# A nanobody against taurine–pyruvate aminotransferase

The target is a bacterial taurine–pyruvate aminotransferase, and the sequence used may be just one domain of it. The site combines two helices with a neighbouring strand and loops.

Target sequence: MACAVALANIQIIQSQNLVGHVHDDVGPYLAEAYALLGEHPLVGAAETCGLMGALLLVQDKAKLTPFDAAVGIGMVCRGHCFANGLIMRAVGNRMIIAPPLVITRRQIDEMVALIRRCLDLTLADVRRNGWDR

Starting nanobody: QVQLQESGGGLVQAGGSLRLSCAASGNTSSISTMGWYRQAPGKEREFVAGINRIRLTMYADSVKGRFTISRDNAKNTVYLQMNSLKPEDTAVYYCAVRVLSGRPVYYGFAYWGQGTQVTVSS

The predicted pose of the binder on its target:
Amino acid sequence: MACAVALANIQIIQSQNLVGHVHDDVGPYLAEAYALLGEHPLVGAAETCGLMGALLLVQDKAKLTPFDAAVGIGMVCRGHCFANGLIMRAVGNRMIIAPPLVITRRQIDEMVALIRRCLDLTLADVRRNGWDR
Amino acid sequence: QVQLQESGGGLVQAGGSLRLSCAASGNTSSISTMGWYRQAPGKEREFVAGINRIRLTMYADSVKGRFTISRDNAKNTVYLQMNSLKPEDTAVYYCAVRVLSGRPVYYGFAYWGQGTQVTVSS
């Protein structure tokens, strides 16, 4: 079962030129969109590799001060993402998002808008609860 | 090295408009995000607006709908059109650029202008 599914996935990747699609089109597009997310007050770093993206959430952006682990800032942000239809993995203070290989530029725009909204909601929680101190 | 030259600041009455410009020179081929920050007296520097090479934009909520950021990639110049100005917009406005370094790491590679004063009188 697993080997047959893996072969089918490889064949789809090759037949639809998904490596070229990611390398030459949507990967660079996502990287530029993630660079812009790095301007958000909560974001200390934004990194991409292909379509995998990570945002590091920080208490103080100028000093790169991490949030106290007891805050669970990644899980707070994940809760907002889940409520707004964006599935992501929180690993400590990092948000990890891996969209499908077939994602389009328009879908990246929509995803980035949702990420921005979830960051804004998370920032509001941070300020309300005094977690930025 | 990237050098930034801001212009367009000044004194304006509330409800008025200003347009800020920031031209980048030097090693500009690696520039990704260009943007504006501001710092009012006694406050911390805050993000105002940003634009990347493919012209996706981001705005602080306090300026959304009133400010418009744009960019001329051929001139390596970013513009901030500020309309419906309020006394709360009074600040030193800083141009900032971020460069690509193989991975998007933003704070180790940002370059800043010296700032231009914007004063909005009531």

All structures and outcomes here are computed predictions, and real binding may differ. Residues are numbered sequentially along each chain, not by an antibody scheme.

At the start, the binder's CDR2 loop lies along the target helix carrying Tyr29, Glu32 and Leu36, and reaches target Arg116. Binder Thr33, Tyr37, Phe47 and Arg98 surround target Glu39, while CDR3 meets the target strand at Ala45 and Glu47. Each candidate is built from and compared with the working design, meaning the best so far.

## CDR2 on the helix, CDR3 by the strand

What happens with Ile51Pro and Tyr107Trp? The candidate underperforms in silico. Binder Ile51 originally grazes target Leu36, and binder Tyr107 brushes target Val43, Gly44, Ala45 and Lys61. Afterwards the nanobody cannot be placed reliably, so its new contacts are unknown. Proline may distort the backbone leading into CDR2.

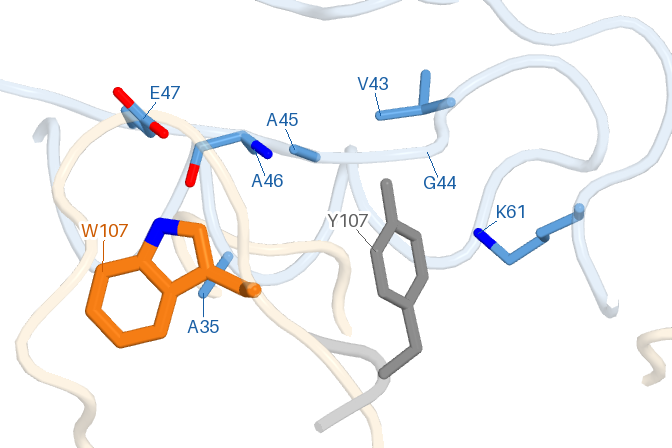
Tyr107Trp is laid onto the earlier pose near target Val43, Ala45 and Lys61, with the old side chain gray, the new one orange and target residues blue. Dashes in these pictures mark polar contacts in a single prediction; the discussion ignores those that don't recur across predictions.

How do Ile51Val and Tyr107Phe fare at the same positions? They come out behind in the prediction. The light contacts with target Leu36 and the strand give way to an uncertain arrangement. Only a methylene group and a hydroxyl are removed, and the original contacts do not explain the result.

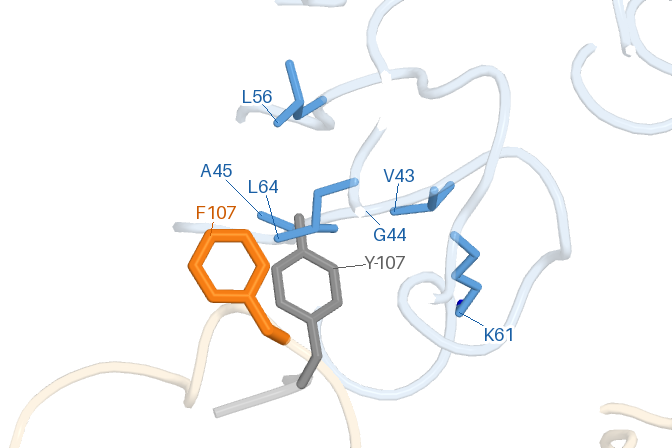
Tyr107Phe is shown with target Val43, Gly44, Ala45 and Lys61.

What about Arg53Leu with Ile54Val? This pair underperforms in silico. Binder Arg53 forms a salt bridge with target Glu32, and binder Ile54 rests against target Tyr29 and Glu32. The candidate has no dependable placement, plausibly because it gives up both a complementary charge and some hydrophobic reach.

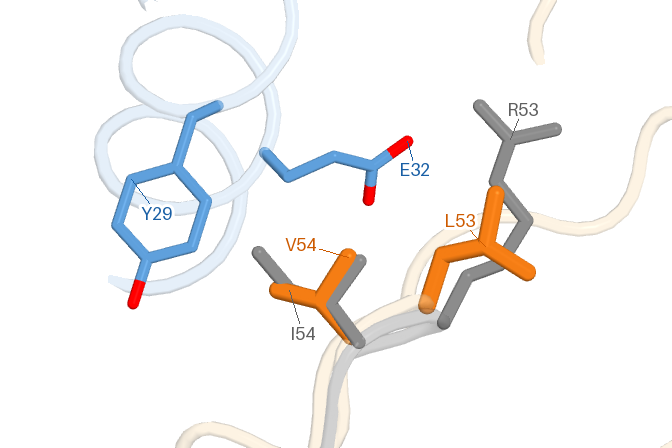
Arg53Leu and Ile54Val are overlaid on the earlier pose beside target Tyr29 and Glu32.

Where does Gly50Asp with Leu56Phe land? Behind the working design in the prediction. Binder Gly50 just reaches target Leu36, and binder Leu56 sits against target Ala33, but the altered complex is uncertain. Aspartate may be unwelcome beside a hydrophobic leucine, or the phenyl ring may fit poorly.

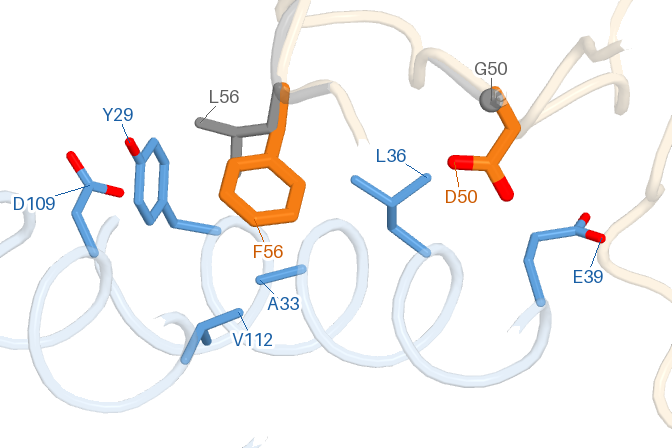
Gly50Asp and Leu56Phe are overlaid on the earlier pose near target Tyr29, Ala33 and Leu36.

What follows from Gly50Phe and Asn52His? The candidate underperforms in silico. Binder Gly50 lies by target Leu36, while binder Asn52 leans on target Glu32 and hydrogen-bonds to its backbone. No trustworthy arrangement emerges with the two rings, which may crowd CDR2 against the helix.

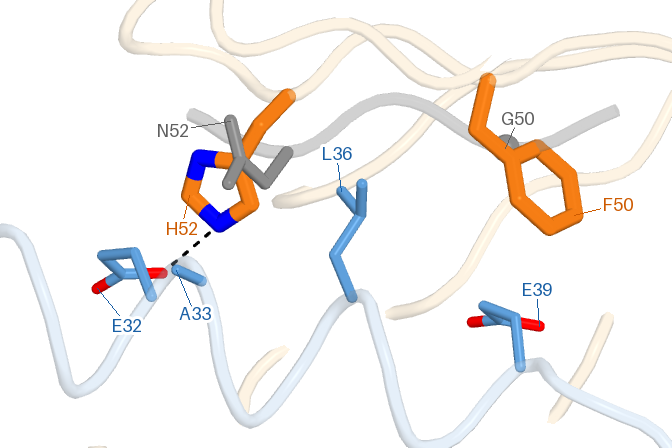
Gly50Phe and Asn52His appear with target Glu32, Ala33, Leu36 and Glu39.

How does Leu56Glu with Arg103Tyr compare? It comes out behind in the prediction. Binder Leu56 covers target Ala33, whereas binder Arg103 has no consistent partner, and neither replacement can be located confidently. A carboxylate seems a poor match for alanine's methyl group, although either change could be responsible.

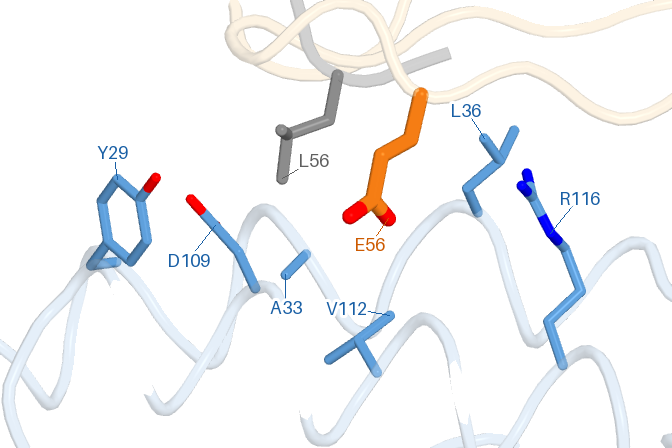
Leu56Glu is shown among target Tyr29, Ala33, Asp109 and Arg116.

And Gly50Met with Val105Met? In silico, the pair underperforms. Binder Gly50 and Val105 only skim target Leu36 and Ala46, respectively, and the methionines leave the complex ill defined. A light contact need not mean there is room for a longer side chain.

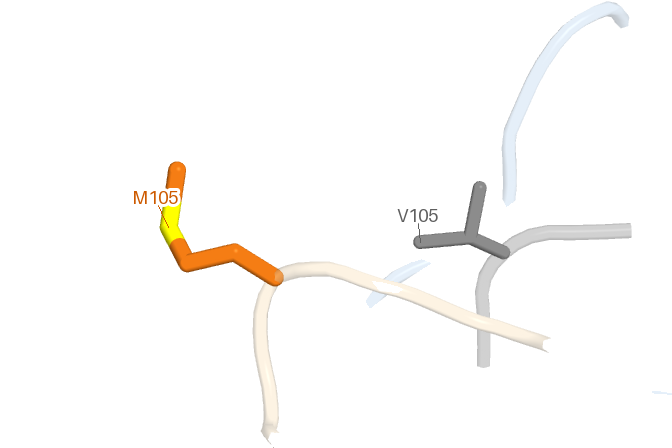
Val105Met is overlaid on the earlier pose, with no target residue close enough to draw.

What do Gly50Lys and Tyr107Val do? They put the candidate behind in the prediction. The faint contacts with target Leu36 and the strand yield to an unreliable placement. Acidic, aromatic, aliphatic and basic replacements for binder Gly50 all accompany setbacks, suggesting limited space, though none is tested alone.

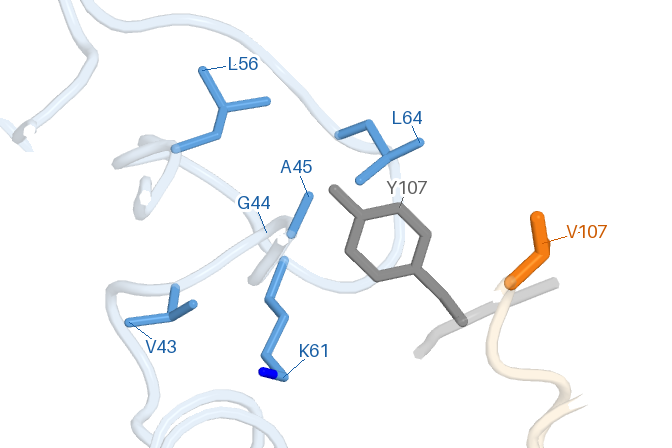
Tyr107Val is overlaid on the earlier pose near target Val43, Gly44, Ala45 and Lys61.

What does Tyr106Trp do by itself? It underperforms in silico. Binder Tyr106 lies against target Ala45, and with tryptophan the nanobody finds no convincing position. The effect belongs to this change alone, and the larger ring may not fit against the strand.

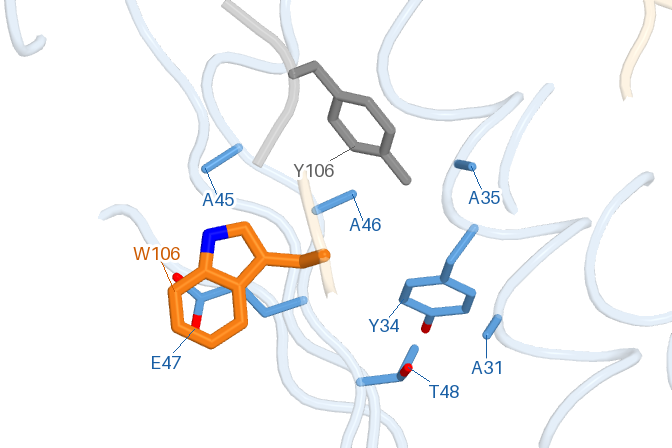
Tyr106Trp is overlaid on the earlier pose near target Tyr34, Ala45 and Glu47.

How do Ile51Asn and Arg98Lys fare? The prediction puts them behind. Binder Ile51 grazes target Leu36, and binder Arg98 forms a salt bridge with target Glu39 despite the like charge of target Lys61 nearby. The new contacts are unresolved. Lysine keeps the charge but may miss arginine's geometry, while asparagine may unsettle the nanobody's own packing.

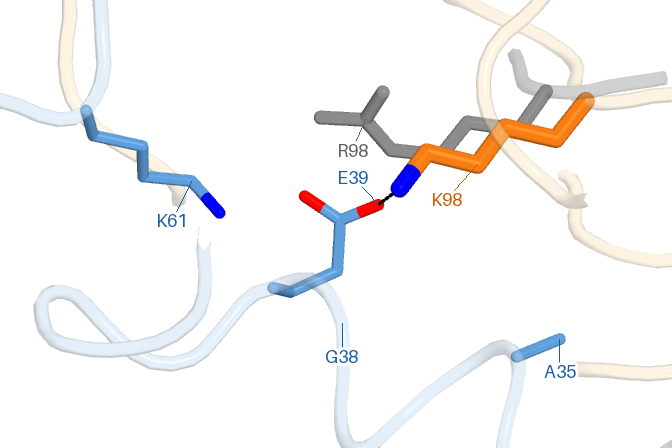
Arg98Lys appears with target Ala35, Gly38, Glu39 and Lys61.

What about Leu56Val with Tyr107Leu? The candidate underperforms in silico, so the starting nanobody remains the working design. Binder Leu56 originally meets target Ala33 and binder Tyr107 brushes the strand. The smaller replacements may fall short of these surfaces, but the complex is too uncertain to tell.

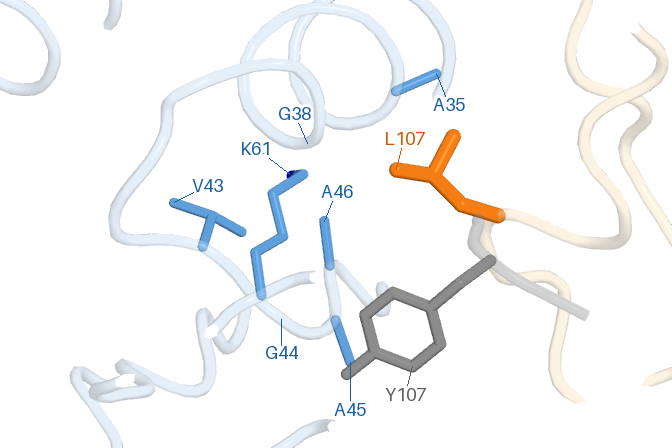
Tyr107Leu is overlaid on the earlier pose near target Val43, Gly44 and Ala45.

## Around target Glu47 and Ala45

What is the effect of Pro104Val? It comes out far ahead in the prediction and joins the working design. Valine lies against target Glu47, just as proline does. The differences appear in CDR1: binder Thr33 now nestles against target Ala35 and Leu36 and trades its packing against Glu39 for a hydrogen bond, while binder Ser32 loses its bond to target Glu32. Releasing proline's backbone constraint may let the whole nanobody seat differently.

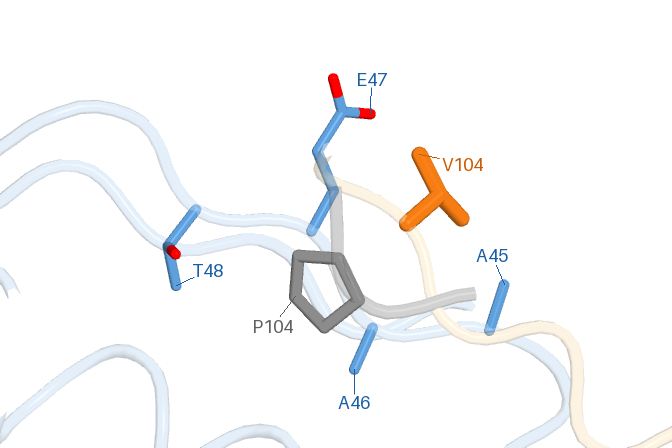
Pro104Val is shown beside target Ala45, Ala46, Glu47 and Thr48.

How does Val104Lys with Tyr106Asp compare? It underperforms in silico by a wide margin. Binder Val104 and Tyr106 rest on target Glu47 and Ala45, and their charged replacements leave no credible placement. Lysine might seem to complement Glu47, but this stretch may depend more on uncharged packing.

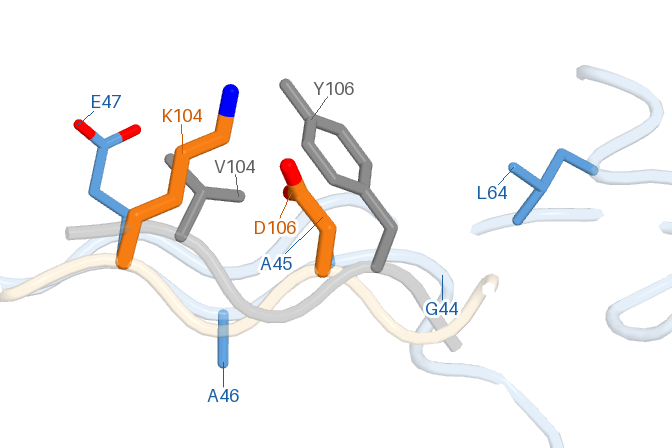
Val104Lys and Tyr106Asp appear with target Ala45, Glu47 and Leu64.

What happens with Leu56Trp and Tyr106His? The pair comes out behind in the prediction. Binder Trp56 keeps leucine's contacts with target Tyr29 and Ala33 and adds Asp109 and Val112, but binder His106 gives up target Ala45 and only skims Ala46. The bond from binder Thr33 to target Glu39 disappears, as do links from binder Tyr59 and Asp61 to target Arg116. New hydrogen bonds from binder Ser32 and Thr57 apparently do not compensate.

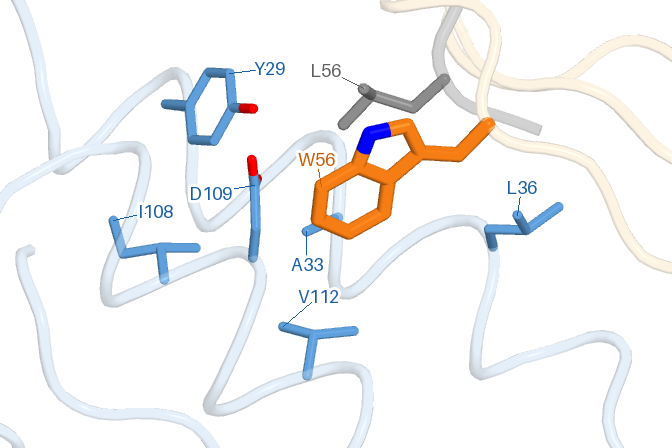
Leu56Trp is shown with target Tyr29, Ala33, Asp109 and Val112.

Where do Tyr59Phe and Val104Pro lead? Far behind in the prediction, so Val104 stays. Binder position 59 loses its backbone hydrogen bond to target Arg116, and the nanobody shifts, with Pro104 meeting target Cys49 instead of Glu47. Binder Val105 and Tyr106 gain strand contacts, but Thr33 loses its hold on target Ala35, Leu36 and Glu39. This fits the idea that position 104 influences CDR1, though Tyr59Phe may contribute.

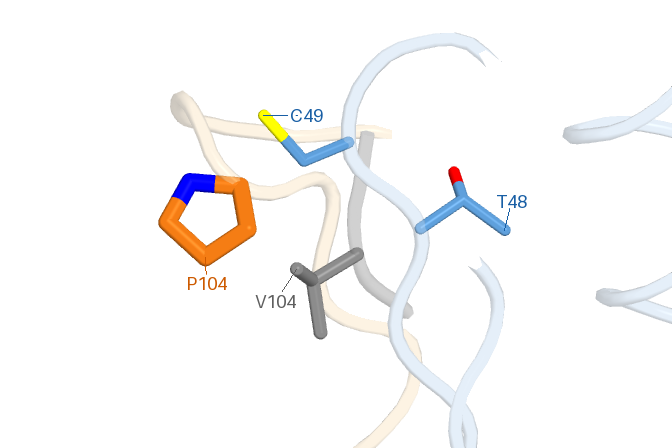
Val104Pro appears near target Thr48 and Cys49, with the old binder laid onto the new pose.

## Around target Leu36 and Arg116

What does Asn52Val do? It heavily underperforms in silico and is not kept. Valine touches target Glu32 and Leu36, but its side chain cannot reproduce asparagine's hydrogen bond to the Glu32 backbone. The nanobody moves, and binder Thr33 loses target Ala35 and Glu39. Binder Arg53 loses its backbone bond to Glu32 and approaches the like charge of target Arg105. These costs seem to outweigh a new salt bridge between binder Arg55 and target Asp109.

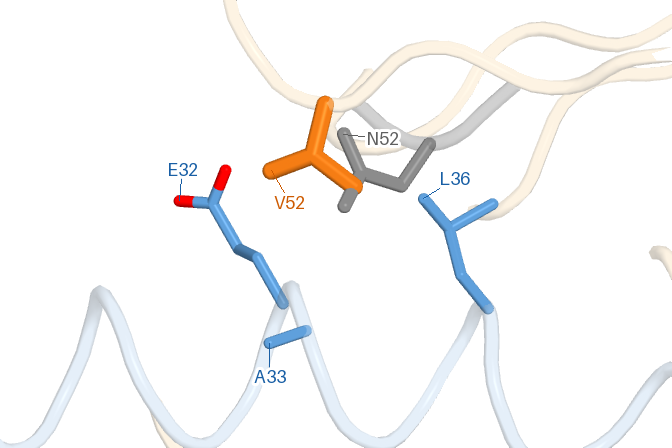
Asn52Val is shown beside target Glu32, Ala33 and Leu36.

What if Asn52Val comes with Met58Glu? The candidate outperforms the working design in silico, and both changes are carried forward. Binder Glu58 keeps methionine's packing against target Leu36 and Arg116, drops the contact with Glu39, and adds a salt bridge to Arg116. Binder Val52 again meets target Glu32 and Leu36. Binder Ile54 gains a backbone hydrogen bond to Glu32, while Arg53 loses its packing and salt bridge there and Thr33 leaves Leu36.

Only Met58Glu separates this candidate from the previous one, so it accounts for the reversal, perhaps by anchoring CDR2. Whether valine itself helps remains untested.

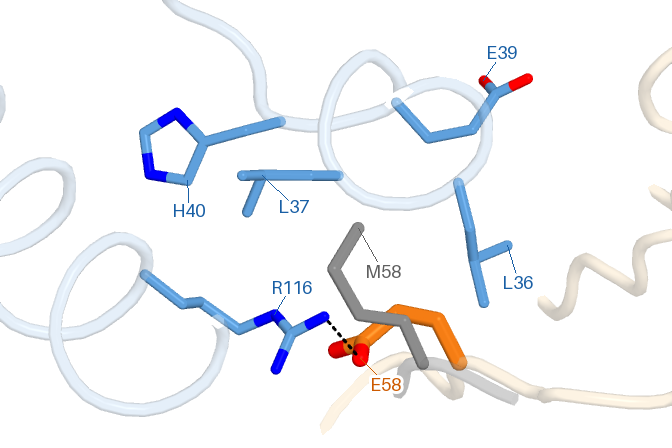
Met58Glu appears with target Leu36, Leu37, Glu39 and Arg116.

How do Thr33His and Ile51Val fare? They come out ahead in the prediction, and both enter the working design. Binder His33 retains threonine's contact with target Ala35 and its hydrogen bond to Glu39, and also presses against Leu36 and Glu39. Binder Val51 grazes Leu36 much as isoleucine does. The broader, still polar ring is a plausible explanation, but the two changes are not separated.

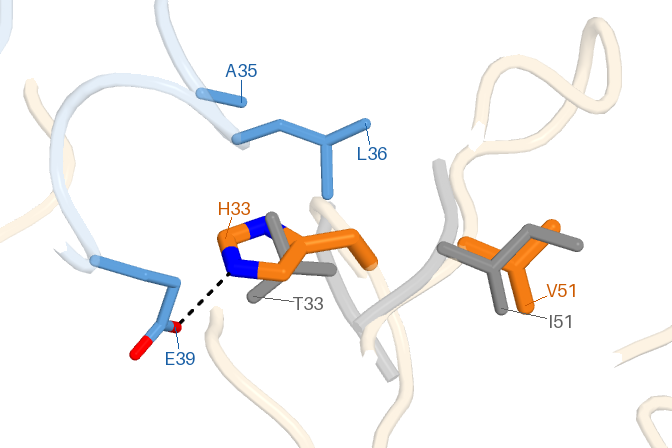
Thr33His and Ile51Val are shown with target Ala35, Leu36 and Glu39.

## The whole interface

The best design carries Thr33His, Ile51Val, Asn52Val, Met58Glu and Pro104Val. It far outperforms the starting nanobody in silico, with a confidently predicted interface.

Final sequence: QVQLQESGGGLVQAGGSLRLSCAASGNTSSISHMGWYRQAPGKEREFVAGVVRIRLTEYADSVKGRFTISRDNAKNTVYLQMNSLKPEDTAVYYCAVRVLSGRVVYYGFAYWGQGTQVTVSS

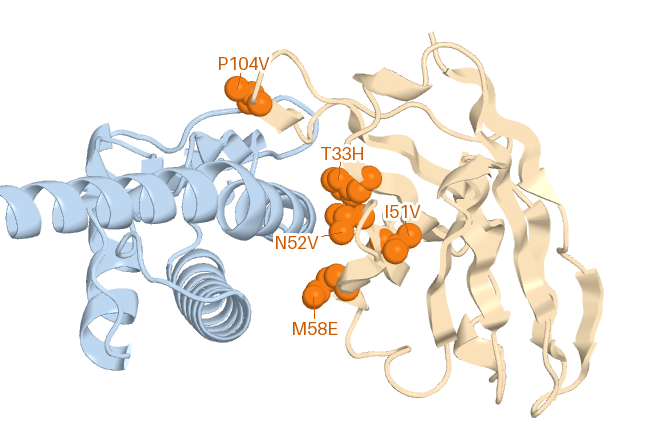
The final complex shows the target in pale blue, the binder in pale orange and the side chains that differ from the start as orange spheres.

On the helices, the predictions favor polar partners for the target's charges, flanked by hydrophobic packing. Target Glu39 takes hydrogen bonds from binder His33 and Tyr37, a salt bridge from Arg98 and cover from Phe47. Target Arg116 suits an acidic side chain at binder position 58, at least alongside Val52. Aliphatic residues at binder positions 52, 54 and 56 cover target Tyr29, Glu32, Ala33 and Leu36, while the CDR2 backbone bonds to Glu32.

Along the strand, they favor valine at binder position 104 against target Glu47, and tyrosines at 106 and 107. In the final model, binder Tyr107 fits between helix and strand and hydrogen-bonds to the backbone of target Ala35, while the backbones of binder Val105 and Tyr107 pair with target Ala46 and Gly44.

In the binder, the predictions argue most directly against Pro104, Trp106, and Val52 without Glu58. Replacing Gly50 or Tyr107, or placing charges at 104 and 106, also looks unfavorable, though that evidence comes only from paired changes.